# Nanobody mutations against dynein light chain roadblock

The starting design is a 118-residue nanobody (VHH) that sits on dynein light chain roadblock from Cunninghamellaceae, mainly through its CDR2 and CDR3 loops. All structures and binding effects here are model predictions, and experiments might show something different.

Target: MVSVSVEIEETIKRISGRKGVKGVIIMNHSGQTIRTTMEPERTKEYALQYSPLVKQSQSTVSALDEENDLTFLRIRTKKHEVMIAPNEEYVLLVIQNPAETVQS

Starting design: QVQLVETGGGLVQPGGSLKLSCAASGSISSFVIVGWYRQAPGKQRELVATMRSSGRTYSEDSVKGRFTISRDNAKNTVYLQMNSLKPEDTAVYYCNALDLLSLFREYWGQGTQVTVSS

In silico complex, binder last:
């Protein structure tokens, strides 16, 4: 039996090492932080703002088609990109500099 | 960078079966979602079936009950079992994946031709 905490730690380690990644946050669907690579204050700000957005996005998708669900949300801003992948257990947020992800 | 390579296409009679394979150059356990799409000449590419990392699958109504998506993580391969094939299933079939470890980069294979004709 593999615990969720072991899976989460492996995920953070593998993603955080990718070029361009500025931060990784794993939170539950209520917006409480499970794990983060970012400073506590920044993590709180991101979780506070993005948790309701993810819930609304999931609700929007299901309201339009009950048999559909949100798999991935990408938000590009002038400063960075936030990639959001909800699964059944948690929500993964990855903040990255898109200029560095073009190199390969 | 992940490469996806489809095999298993070919010519088959109506009512026949084919099993498509999508071999990945890396681990498929990190795919958020993997799927099969198809494109018939002159038509838009359409979704056929998907599988999420949890194993939850989805199939479009036109293939439900006839096509089954599956995977083998040890072989880094995704499959599409296609049964009771119809002429309407004739298309180029593409494997598609959204990979967590490539920072959610989307990958497409080059496709494999399936032709259902007598």

Numbering is sequential along each chain, not by an antibody scheme.

In CDR3, Leu98, Leu100, Leu103 and Phe104 cover a largely hydrophobic target surface that includes Ile15, Phe72, Met83 and Leu92, while Leu101 lies against target Arg14. In CDR2, Arg52 and Arg56 form salt bridges with target Asp69, and Arg56 also reaches target Glu88. Ile33 of CDR1 rests on target Thr71.

Each design is made from, and compared with, the best design so far.

## Arg56Ser + Leu98Arg + Arg105Asp

For this variant, predicted affinity declines sharply, and no reliable pose emerges. Serine cannot keep Arg56's salt bridges to target Asp69 and Glu88, and Arg98 puts a charge where leucine met target Phe72. Either could hurt. Arg105 had no steady contact to lose.

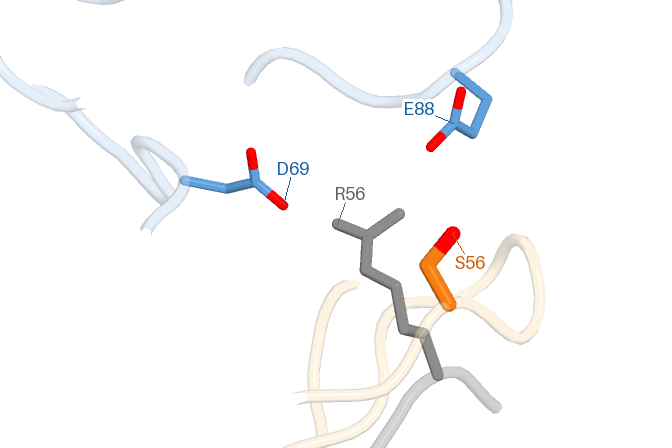
Arg56Ser near target Asp69 and Glu88, with the old side chain gray, the new one orange and target residues blue. These views use one predicted model apiece and draw its polar contacts as dashes; some don't hold up in repeat predictions, and the text doesn't count them.

## Leu101Lys + Ser102Asp + Phe104Trp

Binding-wise, this design is predicted to be badly impaired, and its placement is uncertain. Lys101 may be repelled by target Arg14, and tryptophan may be too bulky for Phe104's place among target Phe72, Met83, Ala85 and Val94.

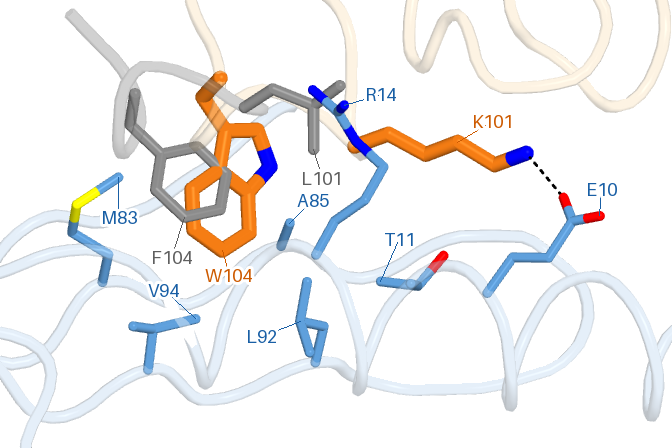
Phe104Trp and Leu101Lys with target residues including Arg14, Met83 and Ala85.

## Arg56Ser + Leu100Ile + Phe104Leu

Put simply, these mutations are expected to make the binder stick far less tightly. With no dependable pose, the cause is open. Besides losing Arg56's charge, the design reshapes two hydrophobic side chains, which may spoil their fit against target Ile15, Leu92 and Phe72.

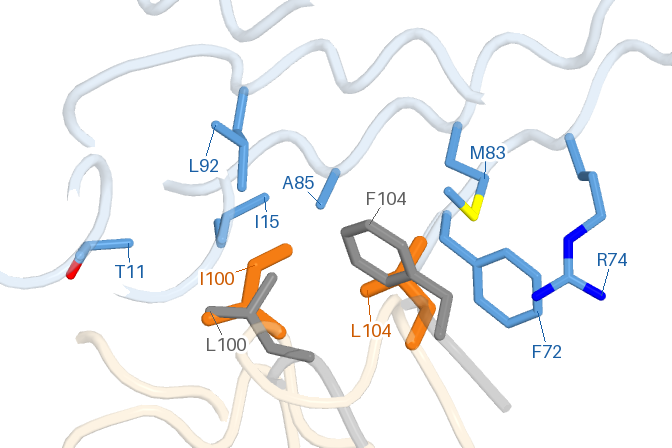
Phe104Leu and Leu100Ile near target Ile15, Phe72, Met83 and Leu92.

## Ser54Lys + Tyr58Trp + Leu101Asp

For this variant, modelled binding improves. Ser54 only grazed target Glu88, whereas Lys54 forms salt bridges with target Glu7 and Glu89. Asp101 keeps leucine's packing on target Arg14 and its backbone hydrogen bond to target Arg18, and adds a salt bridge to the former. Trp58, like tyrosine, just brushes target Glu67.

The new charge pairs are the likely reason, though no mutation is tested alone. All three carry forward.

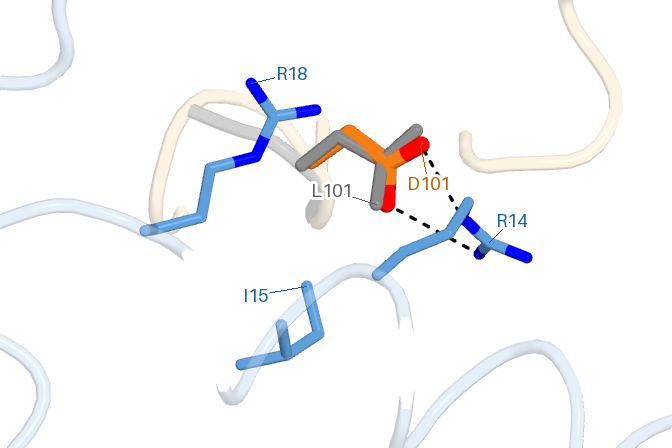
Leu101Asp beside target Arg14, Ile15 and Arg18.

## Arg56His + Leu98Tyr + Phe104Ala

Computed affinity falls steeply for this design, which has no well-defined pose. Alanine removes the ring that covered target Phe72, Met83, Ala85 and Val94, probably leaving a gap. Histidine, shorter and mostly neutral, is also an unlikely substitute for Arg56 beside acidic target residues.

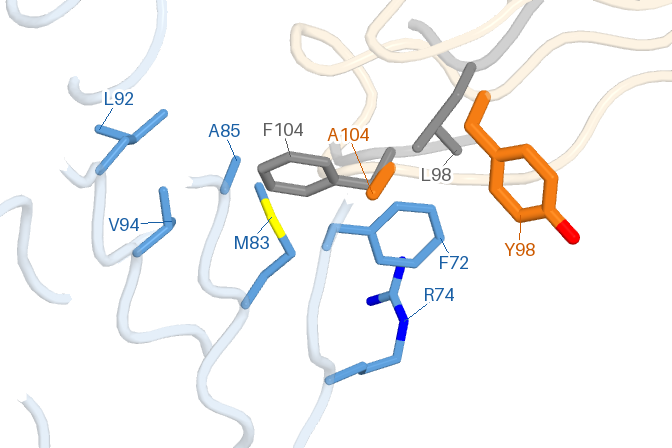
Phe104Ala and Leu98Tyr near target Phe72, Met83, Ala85 and Val94.

## Ile33Thr + Arg105Glu

In predicted binding, this variant is improved, and both mutations are kept. The contacts do not explain why, since neither new residue touches the target steadily and Ile33 by now only skimmed target Thr71. Elsewhere, binder Leu103 gains packing on target Met83, while Arg56 loses its bridge to target Asp69 and Phe104 its contact with target Val94.

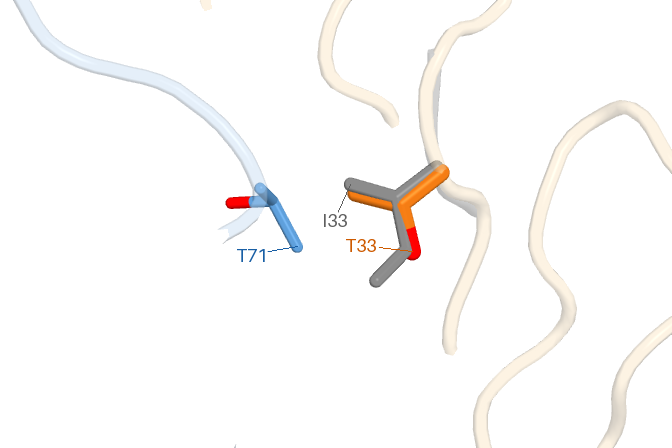
Ile33Thr beside target Thr71.

## Arg56Tyr + Leu100Phe

This pair is predicted to make the binder hold on much less tightly, and it cannot be placed with confidence. Tyrosine gives up the salt bridge to target Glu88, and phenylalanine may crowd the spot where Leu100 meets target Ile15 and Leu92.

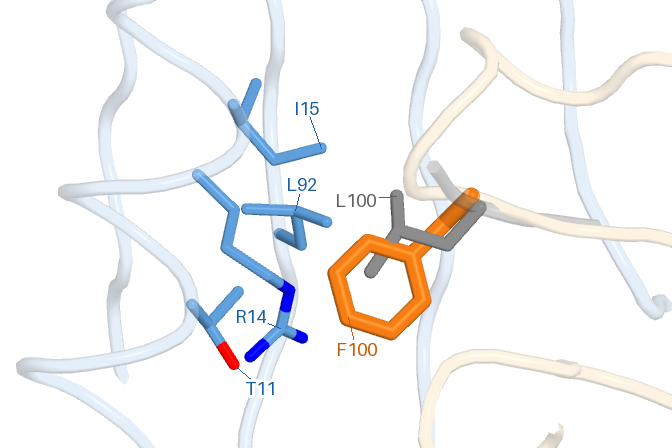
Leu100Phe among target Thr11, Arg14, Ile15 and Leu92.

## Leu100Phe + Asp101Lys + Leu103Tyr

Binding is expected to deteriorate greatly for this design, with no trustworthy pose to inspect. Lys101 would turn the attraction to target Arg14 into repulsion. The aromatic rings may also fit poorly where leucines lay against target Ile15, Val21, Met83 and Leu92.

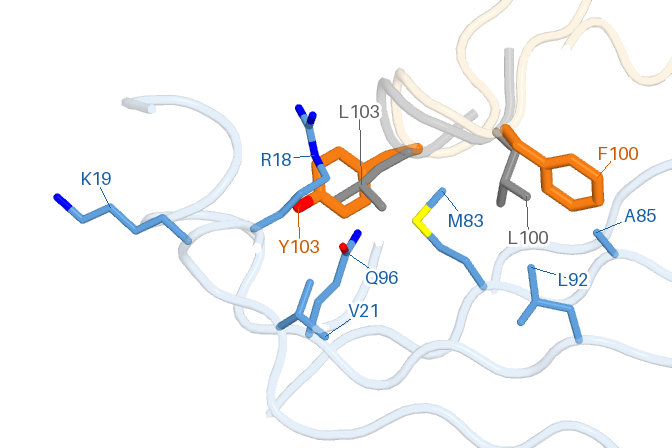
Leu103Tyr and Leu100Phe near target Arg18, Val21, Met83 and Leu92.

## Ser30Gln + Lys54Tyr + Phe104His

For this variant, predicted affinity drops heavily and the pose is unresolved. Tyr54 cannot form lysine's salt bridges with target Glu7 and Glu89. His104 offers a smaller, more polar ring to target Phe72, Met83 and Ala85, plausibly a poorer match.

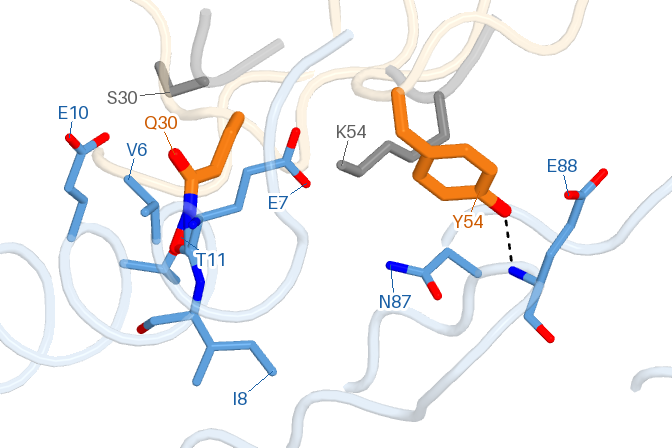
Lys54Tyr and Ser30Gln near target Glu7, Thr11, Asn87 and Glu88.

## Ser30Asn + Leu98Gln + Asp101Glu

Binding-wise, this design is modelled as severely impaired. Glu101 keeps aspartate's contacts and Asn30 touches the target only lightly, but polar Gln98 loses leucine's packing on target Phe72. That loss may contribute, as may the approach of binder Asp61 to the like-charged target Glu67. Binder Leu103 also trades target Val21 for Val94.

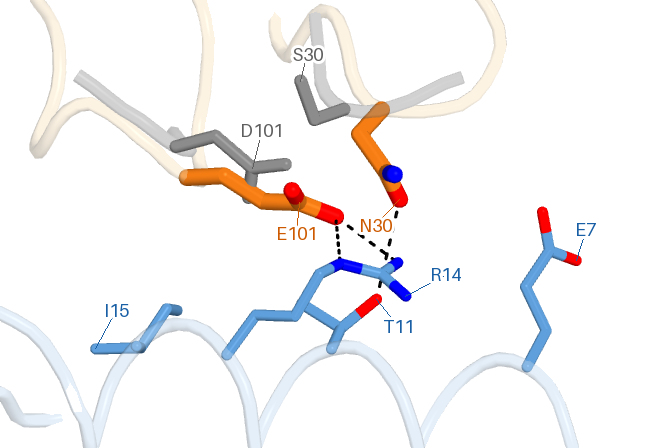
Asp101Glu and Ser30Asn with target Glu7, Thr11, Arg14 and Ile15.

## Leu103Ser + Phe104Arg

In short, these mutations are predicted to loosen the binder's grip greatly, leaving no clear pose. Serine is probably too short to span Leu103's contacts, which include target Ile15, Val21 and Gln96. Arginine would bring a charge onto the nonpolar patch around target Met83.

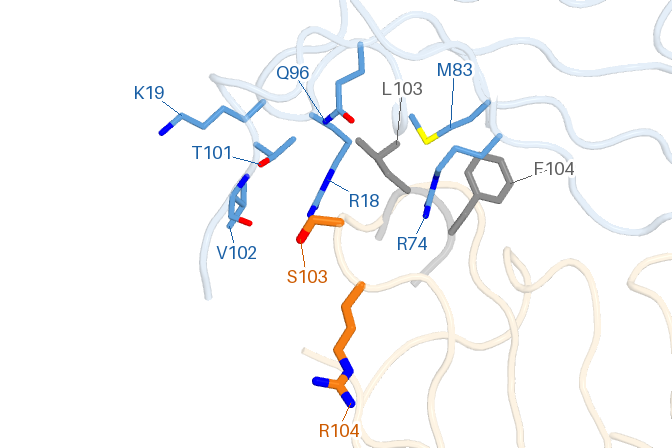
Leu103Ser and Phe104Arg laid onto the earlier design's pose, near target Arg18, Arg74, Met83 and Gln96.

## Ser53Asp + Leu103Asn + Phe104Met

For this variant, binding is expected to improve. Asp53 gains a hydrogen bond to target Asn87, where serine had no steady partner. Asn103 exchanges much of leucine's packing for hydrogen bonds to target Arg18, Arg74 and Gln96, polar groups well suited to an amide. Flexible Met104 still covers target Phe72 and Met83, though not Ala85.

Binder Arg56 regains its bridge to target Asp69, and the backbone hydrogen bond to target Arg18 passes from binder Asp101 to Leu100. Binder Asp61 comes near target Glu67 here too, so that approach does not rule out a gain. The three mutations share the credit and carry forward.

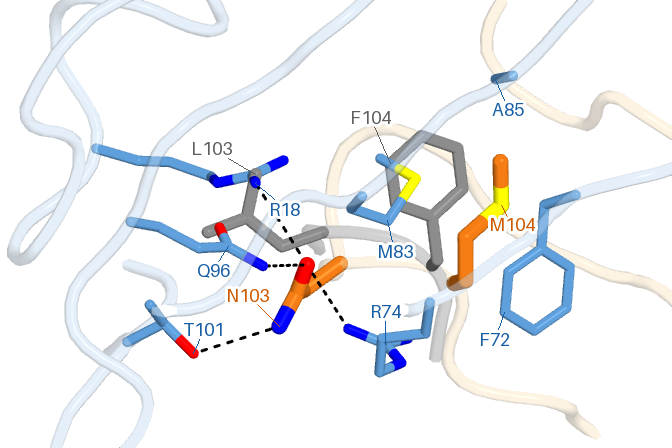
Leu103Asn and Phe104Met among target Arg18, Phe72, Arg74, Met83 and Gln96.

## Arg52Lys + Asp53Asn + Arg56Ile

Modelled affinity declines steeply for this design. Lys52 keeps the salt bridge to target Asp69 but loses arginine's packing on target Thr71 and its hydrogen bond to the backbone of target Pro86. Asn53 drops the bond to target Asn87, and Ile56 rests on target Glu88 with no salt bridges. Thinning this polar network probably explains the decline.

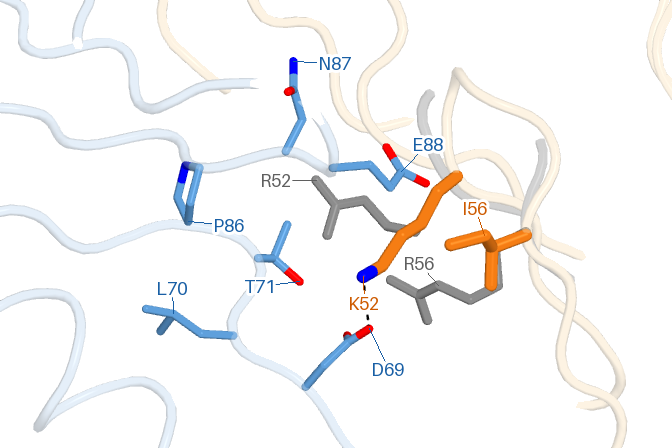
Arg52Lys and Arg56Ile near target Asp69, Thr71, Pro86 and Glu88.

## Ser30Asp + Leu98Tyr

In computed binding, this variant is strongly impaired. Tyr98 still lies on target Phe72, and Asp30, like serine, only grazes target Arg14. Binder Leu100 loses contact with target Ile15, perhaps because CDR3 shifts, but the contacts hardly explain so large a drop.

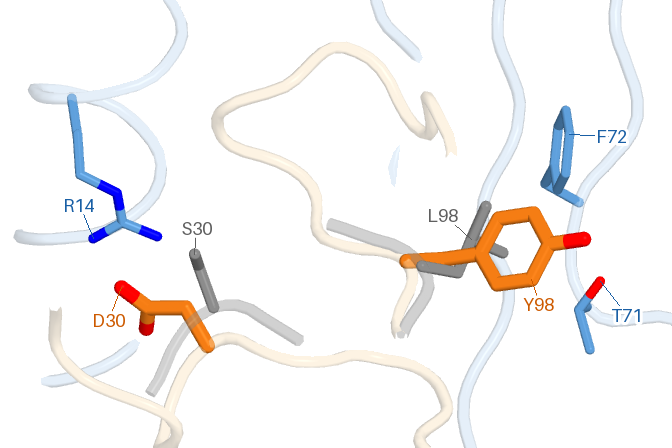
Leu98Tyr and Ser30Asp with target Arg14, Thr71 and Phe72.

## Ser102Trp + Asn103Tyr

Put simply, this pair is predicted to make the binder stick far more weakly, with no settled pose. Tyrosine is unlikely to reproduce Asn103's hydrogen bonds to target Arg18, Arg74 and Gln96, and two adjacent large rings may crowd the loop.

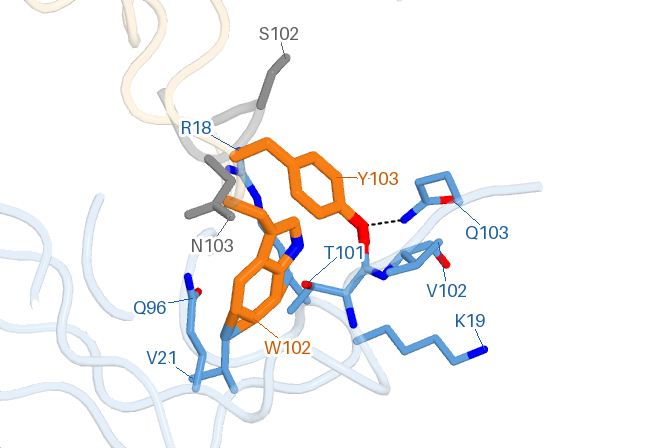
Asn103Tyr and Ser102Trp near target Arg18, Val21, Gln96 and Gln103.

## Ser30Arg + Lys54Asp

For this variant, predicted binding deteriorates sharply and the placement is unreliable. Both mutations plausibly set like charges together: Asp54 replaces the lysine that paired with target Glu7 and Glu89, and Arg30 replaces a serine near target Arg14.

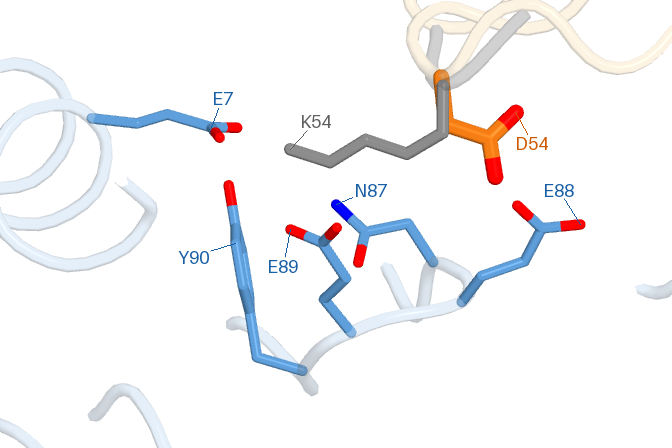
Lys54Asp laid onto the earlier design's pose, near target Glu7, Glu88 and Glu89.

## The final design and what the target wants

The best design overall is Ile33Thr + Ser53Asp + Ser54Lys + Tyr58Trp + Leu101Asp + Leu103Asn + Phe104Met + Arg105Glu. It is predicted to bind far better than the starting design, with a confidently modelled interface.

Final design: QVQLVETGGGLVQPGGSLKLSCAASGSISSFVTVGWYRQAPGKQRELVATMRDKGRTWSEDSVKGRFTISRDNAKNTVYLQMNSLKPEDTAVYYCNALDLDSNMEEYWGQGTQVTVSS

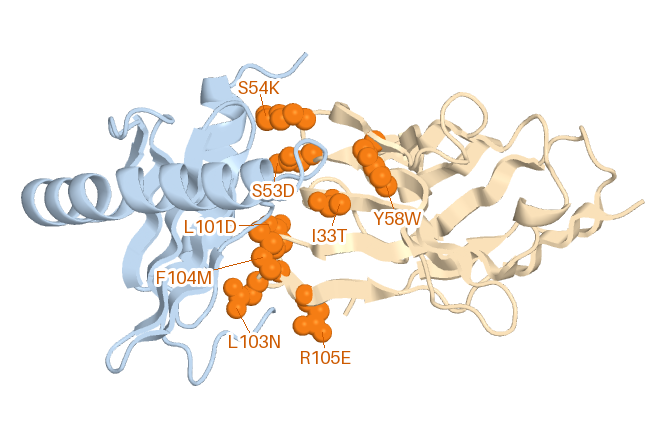
The whole final complex, with the target pale blue, the binder pale orange and side chains that differ from the start as orange spheres.

Because mutations always come in groups, preferences at single positions are inferences. In CDR2, the predictions favor positive side chains facing the target's acidic residues: Arg52 and Arg56 toward target Asp69 and Glu88, and Lys54 toward target Glu7 and Glu89. Binder Asp53 and Trp58 add hydrogen bonds to target Asn87 and Glu67.

In CDR3, they favor leucines at 98 and 100 against target Phe72, Ile15 and Leu92, and aspartate at 101 against target Arg14. Position 103 accommodates leucine for packing or, in the best design, asparagine for hydrogen bonds. Position 104 suits methionine or phenylalanine over target Phe72 and Met83.

The predictions argue against removing Arg56, reversing the charge at 54 or 101, placing aromatic rings at 98, 100 or 103, and putting polar or charged side chains at 98 or 104.